The target is an antibiotic biosynthesis monooxygenase from an unclassified member of the Leptolyngbyaceae.

Target sequence: MKRSAVEFKVAFKVASAIIASMPGYISHELRRCVETANRYVLLVRWQKLEDHTVGFRRSPQYQEWRSLSHYFYEPFPVVEHYEVVFARYQAGAWQRAKM

Starting minibinder: NVVYIRLQLKGSRPSAIAKTEAESKRIAEQFVRNVANFKSPRESAKERLERVLRELKIVLARSTDPEERRKARIFIGAAERELRKQ

Predicted starting complex, target first:
């Protein structure tokens, strides 16, 4: 059966409320890797990079998030930070991108 | 700005999937113990467990997946049992 990580998903939904409470948080989504079993990517959008790298990462909320989620992972999660360089949307991209 | 976090779950199979109800209960109990054992000057274990229990009930209320609902109830039971120890 292809039912993945149901306990992980329950725990994750609970723990992600911690991230959602932080200043500068915009949204998050969890995506399952189609190719590799038990692999996910968490995407968290922040108003500023520093809201994550300084605000969240130095907070007691980060320590709680870590303590709740590490049970499920091996190896330690890989974290990378991305800024927008260019965005395009379907026809009329300039009119609908970021106004 | 987007933060990407790649997560690999433990085990040699889709291994976050518990094989038995007993195994699901052990996972839920460990999660709840981690909630209770986290040390914070800002929030007691009881307060933290109450917050987590509220979040679990939201998961249950919003879920349309029978297995997720069943597992959420297992987590709720574990959280309630841990609360009684506080």

All structures and binding effects here are computed predictions, not measurements.

## Variant 1: E68->D

E68->D is expected to reduce affinity. From the binder's third helix, E68 forms salt bridges with target K9 and K13, whereas D68 only grazes them. Aspartate keeps the charge but is a methylene shorter, so the likely problem is reach. The starting design remains the running best.

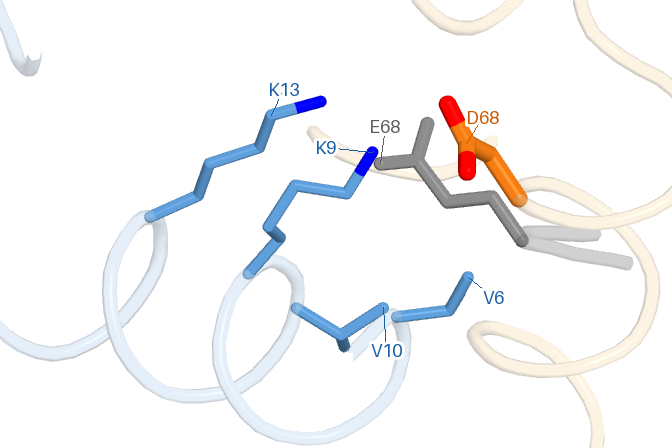
E68->D beside target V6, K9, V10 and K13, with the old side chain gray, the new one orange and target residues blue. Throughout, dashed lines are the polar contacts of just the one model drawn; some don't hold up in repeat predictions, and the text doesn't count them.

## Variant 2: L9->I

With L9->I, predicted binding is essentially unchanged. Position 9 ends the binder's strand, hydrogen bonding to the backbone of target N38 and sitting among target F8, Y40, F72 and Y73. Isoleucine keeps all of this, so the aromatic pocket seems to accept either shape. Leucine stays.

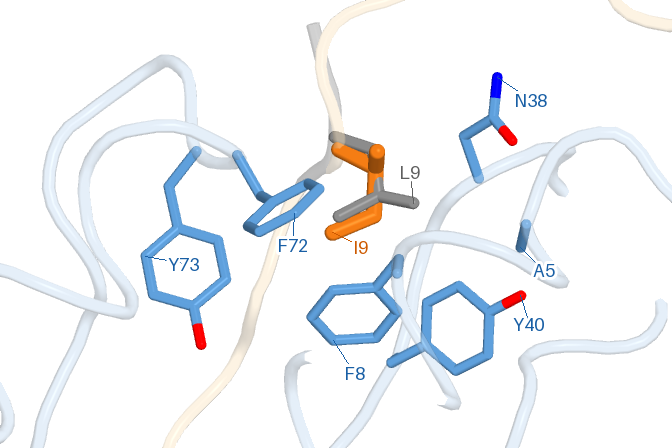
L9->I among target F8, N38, Y40, F72 and Y73.

## Variant 3: Y4->K and V52->M

Y4->K with V52->M is predicted to bind about as well as the start. On the strand, K4 retains tyrosine's contacts with target V41, L43 and Y82, plausibly through its aliphatic stem, and the backbone bond to target E80. In the second helix, M52 meets target V14 just as valine does. Neither swap is kept.

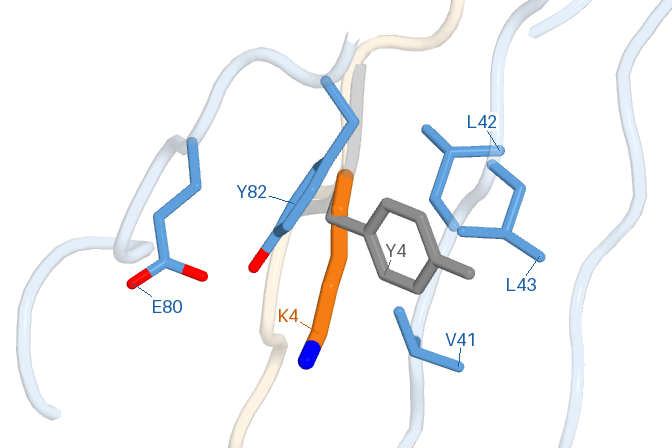
Y4->K near target V41, L43, E80 and Y82.

## Variant 4: L9->F and D65->L

L9->F and D65->L together leave expected affinity about level. The pose shifts: F9 pairs with the backbone of target Y40 instead of N38, trading contact with target F72 for P77. In a binder loop, D65 only brushes target K9, and L65 has no steady partner. Both swaps are dropped.

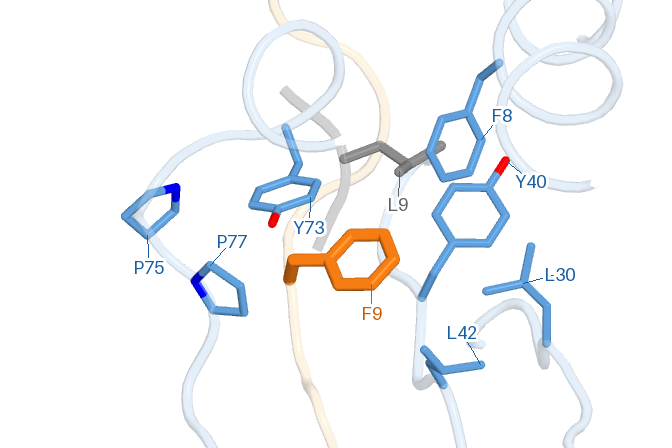
L9->F near target F8, Y40, Y73 and P77, with the old binder laid onto the new pose.

## Variant 5: L7->A and Q8->W

L7->A plus Q8->W is predicted to bind much like the start. A7 loses the strand's contacts with target Y40 and Y73, retaining only P77. W8 lies against target R39 but gives up glutamine's hydrogen bonds to target A37, R39 and E74. New contacts elsewhere, such as binder I5 with target H52, may compensate. The running best is unchanged.

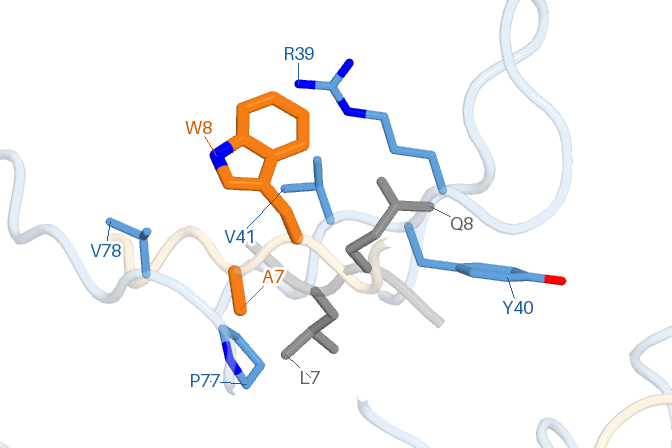
L7->A and Q8->W near target R39, Y40 and P77, with the old binder laid onto the new pose.

## Variant 6: S12->L

S12->L is expected to enhance affinity. S12, in the loop after the binder's strand, has no steady target contact. L12 settles against target F8, Y40 and F72 and bonds to the backbone of N38, taking over the site held by binder L9.

The pose shifts with it, and the strand slides two residues along its target partner: binder L9 now pairs with target Y40, and binder L7 with target L42. Variant 4 shows a similar slide without a predicted gain, which suggests the benefit lies in also filling the pocket with a hydrophobic residue. This becomes the running best.

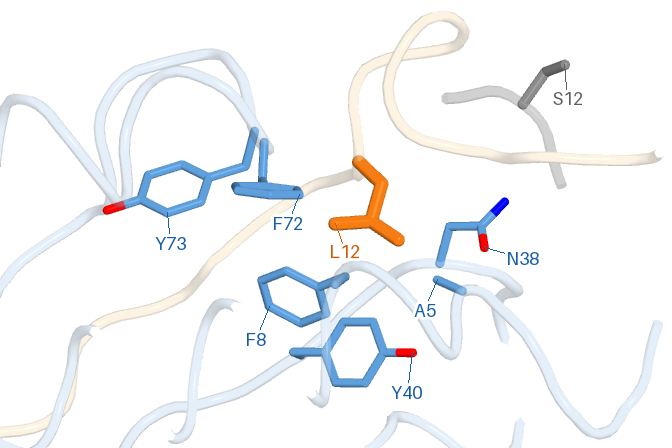
S12->L among target F8, N38, Y40 and F72, with the old binder laid onto the new pose.

## Variant 7: K10->I and F38->L

Combining K10->I and F38->L has no clear effect on predicted affinity. K10's backbone bond to target R39 gives way to I10 pairing with target Y40 and touching Y73. In another binder loop, the smaller L38 keeps target E64 but loses Q63 and S67. Gains and losses may offset each other, and neither swap is retained.

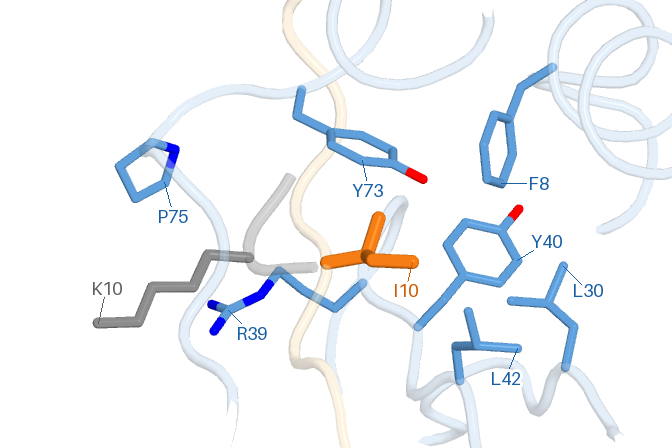
K10->I near target R39, Y40 and Y73.

## Variant 8: L7->F

L7->F is expected to bind about as strongly as the running best. The strand's L7 touches target L42, P77 and V79, and the larger ring extends to V44, H52 and W65 as well. There is evidently room for it, but the extra contact brings no predicted gain, so it is not adopted here.

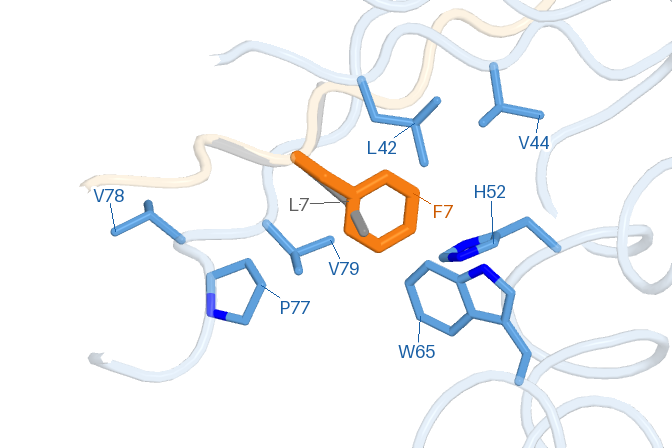
L7->F among target L42, V44, H52, W65, P77 and V79.

## Variant 9: L12->M and N34->Y

The variant with L12->M and N34->Y is expected to be a weaker binder. M12 stays by target F8 and picks up A5 and Y73, but loses Y40, F72 and the backbone bond to N38. In the first helix, N34 skims target L68 and Y71, while Y34 rests on S67. Flexible methionine may fit the pocket less well, though the tyrosine could also be responsible. Both are discarded.

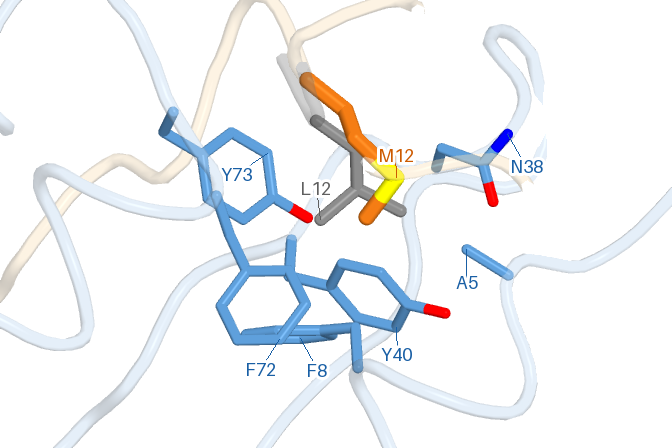
L12->M among target A5, F8, N38, Y40, F72 and Y73.

## Variant 10: V2->T

V2->T makes little difference to predicted binding. At the binder's N-terminus, threonine keeps valine's contact with target I26 and its backbone bond to Q47, and also touches R45. The two side chains have similar shapes, and the hydroxyl appears tolerated. Valine stays.

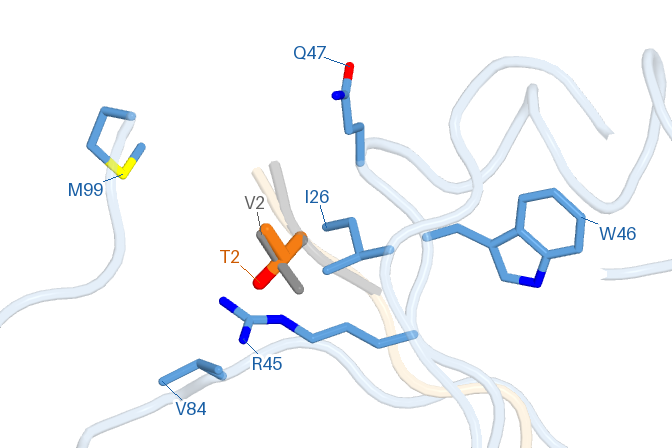
V2->T near target I26, R45 and Q47.

## Variant 11: G11->D and I27->N

G11->D with I27->N is predicted to bind worse. D11 keeps the loop's backbone bond to target E74 and adds a salt bridge with R39. In the first helix, N27 hydrogen bonds to target E7 and touches Y71, but loses isoleucine's contact with F72. Lost hydrophobic contact or a loop that prefers glycine could outweigh the new polar bonds; this pair cannot tell us which. Neither goes forward.

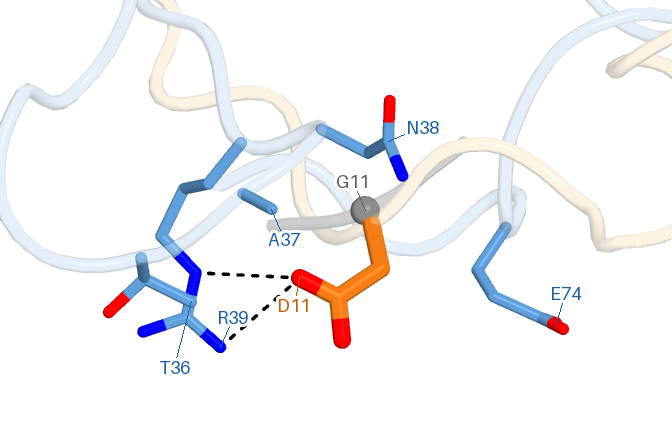
G11->D near target N38, R39 and E74.

## Variant 12: R6->V

Expected affinity holds steady with R6->V. Valine gives up the salt bridge to target E80 but preserves the strand's backbone bond to that residue and its contacts with target L43 and Y82. The charge pair therefore looks dispensable, although R6 remains in the running best.

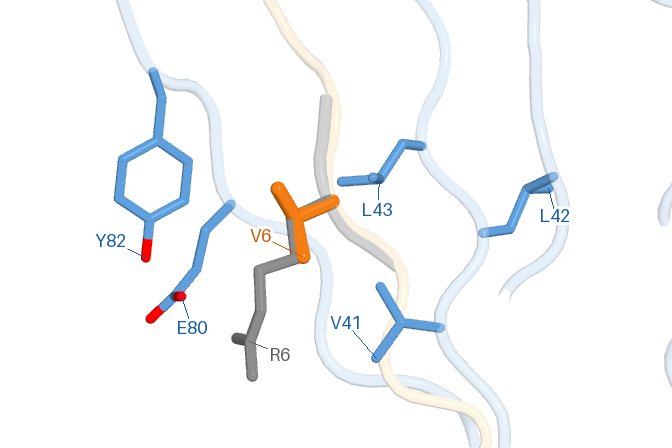
R6->V near target L43, E80 and Y82.

## Variant 13: L7->F and L9->I

L7->F together with L9->I is expected to be a stronger binder. F7 again reaches target V44, H52 and W65. I9 keeps leucine's contacts with target F12, Y40 and Y73, and both positions let go of target P77.

L7->F alone is neutral on this background, and L9->I alone is tested only in the earlier strand register. The gain could come from isoleucine, whose branching suits a strand, or from how the two fit together. Both enter the running best.

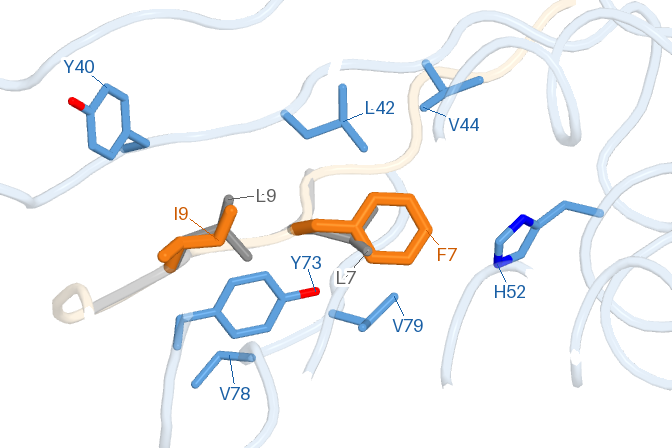
L7->F and L9->I near target Y40, L42, V44, H52, Y73 and V79.

## Variant 14: S24->R and E55->M

Pairing S24->R with E55->M is expected to reduce affinity. In the first helix, R24 replaces serine's hydrogen bond to target E7 with a salt bridge. In the second, M55 touches target V14 and A17 just as glutamate does. Those contacts don't explain the drop, but the loop after the strand also rearranges, and binder L12 loses its bond to target N38. Both swaps are left behind.

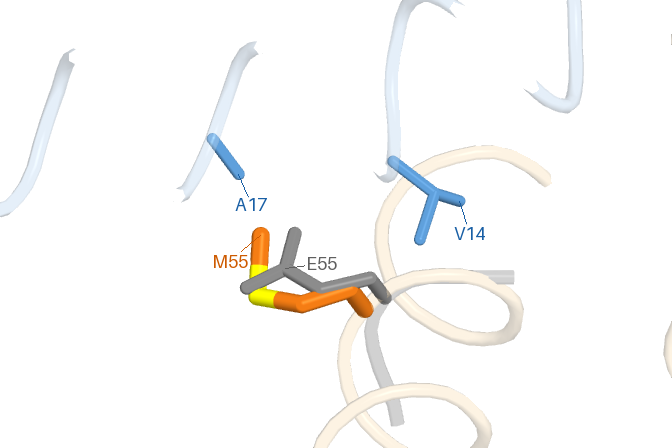
E55->M beside target V14 and A17.

## Variant 15: Q8->L and E55->L

Q8->L and E55->L yield no appreciable change in predicted binding. L8 keeps the strand's backbone bond to target V78 and adds contact with R39. L55 meets the same target V14 and A17 as glutamate, so a greasier side chain offers no evident advantage there. Neither is carried forward.

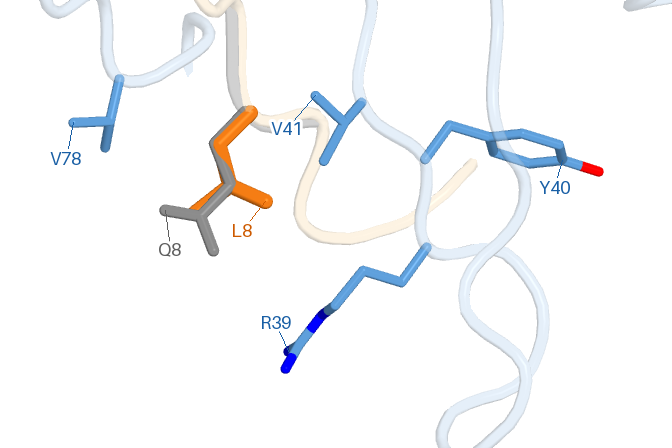
Q8->L near target R39 and V78.

## Variant 16: R6->V and F7->A

R6->V plus F7->A is predicted to bind about as well as the running best. V6 loses the salt bridge to target E80 and contact with V41 and L43, while A7 loses all of the ring's contacts. The backbone bonds to target E80 and L42 survive, suggesting that strand pairing matters more here than these side chains. R6 and F7 stay.

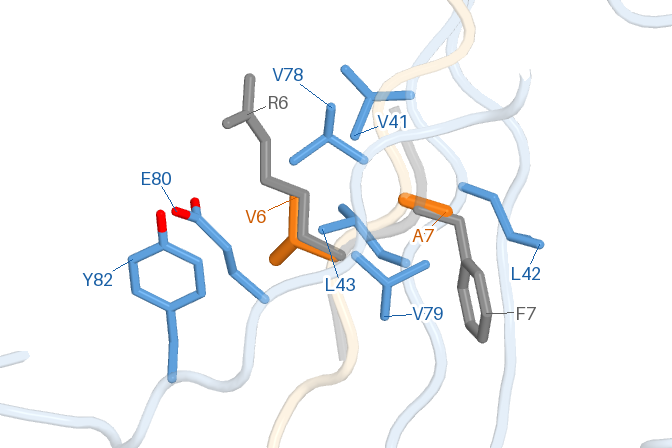
R6->V and F7->A near target V41, L42, L43, V79, E80 and Y82.

## Variant 17: I5->M and E67->Q

With I5->M and E67->Q, expected affinity stays about the same. M5 keeps the strand's bond to target V44 and its contacts with H52 and H81, exchanging W46 for V44 and V79. In the third helix, Q67 nearly loses glutamate's contact with target V6. Neither swap is kept.

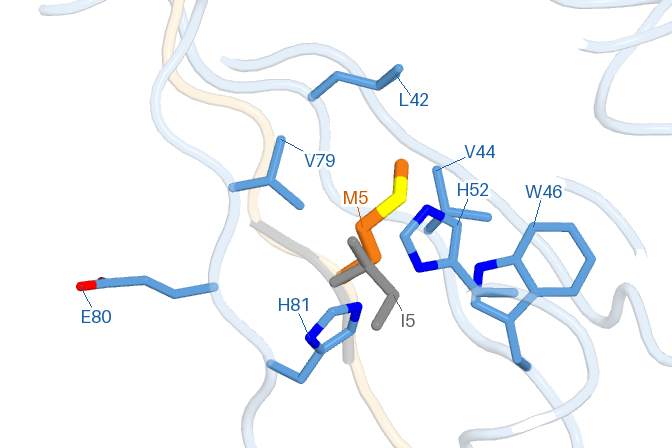
I5->M among target V44, W46, H52, V79 and H81.

## Variant 18: I5->T and Q8->F

I5->T with Q8->F is predicted to bind better. Threonine keeps a branched, strand-friendly shape and adds hydrogen bonds to target W46 and H81, where isoleucine only makes nonpolar contact. F8 retains the backbone bond to target V78 and lies against R39, and aromatic rings often pair well with arginine. Either swap could supply the gain, since neither is tested alone. Both join the running best.

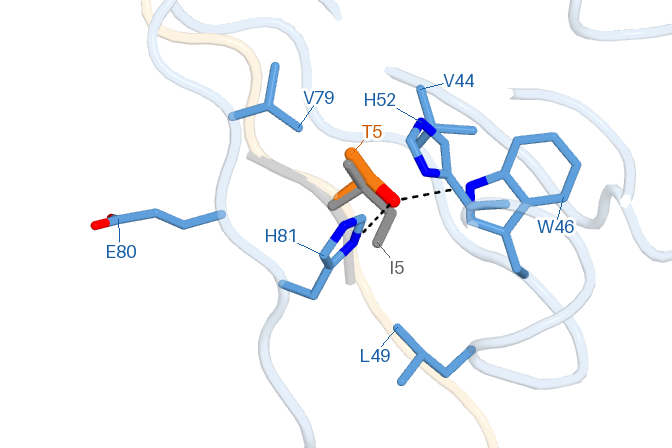
I5->T among target V44, W46, H52 and H81.

## Variant 19: R42->K

R42->K is expected to leave affinity much as it is. In a binder loop, R42 only just reaches target P60, and the shorter lysine has no steady contact. The position appears peripheral, and arginine stays.

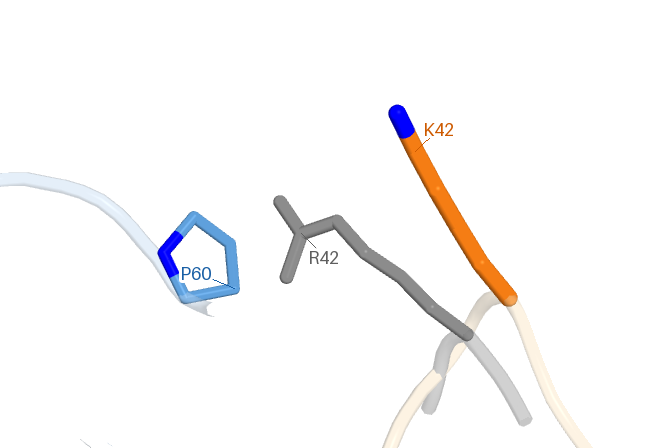
R42->K near target P60.

## What the predictions favor

The overall best is variant 18, carrying I5->T, L7->F, Q8->F, L9->I and S12->L. Its modelled interface is confident, and it is predicted to bind far better than the start.

Final sequence: NVVYTRFFIKGLRPSAIAKTEAESKRIAEQFVRNVANFKSPRESAKERLERVLRELKIVLARSTDPEERRKARIFIGAAERELRKQ

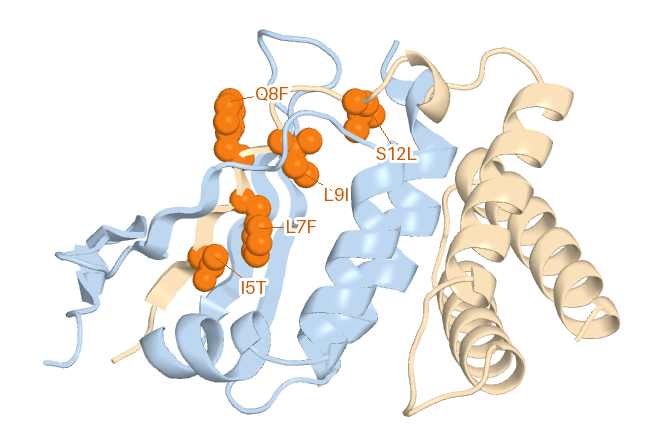
The final complex, with the target pale blue, the binder pale orange and side chains that differ from the start as orange spheres.

The predictions favor a binder strand paired with target Y40 to W46 on one side and V78 to Y82 on the other, followed by a leucine at position 12 in the pocket by target F8, N38 and Y40. S12->L is the only swap to improve predicted binding by itself.

Along the strand, the favored combination is a small hydrogen-bonding residue at 5 for target W46 and H81, aromatics at 7 and 8, and a branched hydrophobic residue at 9 against target F12, Y40 and Y73. These arrive in pairs, so individual credit is uncertain, and the side chains at 6 and 7 can be trimmed with little predicted cost.

The binder's helices cover target V10, A11, V14 and L68 with hydrophobic residues such as F31 and F75, while position 68 favors an acid long enough to reach target K13. Avoid shortening it to aspartate, and be wary of changes that disturb the loop at 11 and 12. Extra salt bridges are no sure route either: the variants adding them to target R39 or E7 are both predicted to bind worse, though each also carries another swap.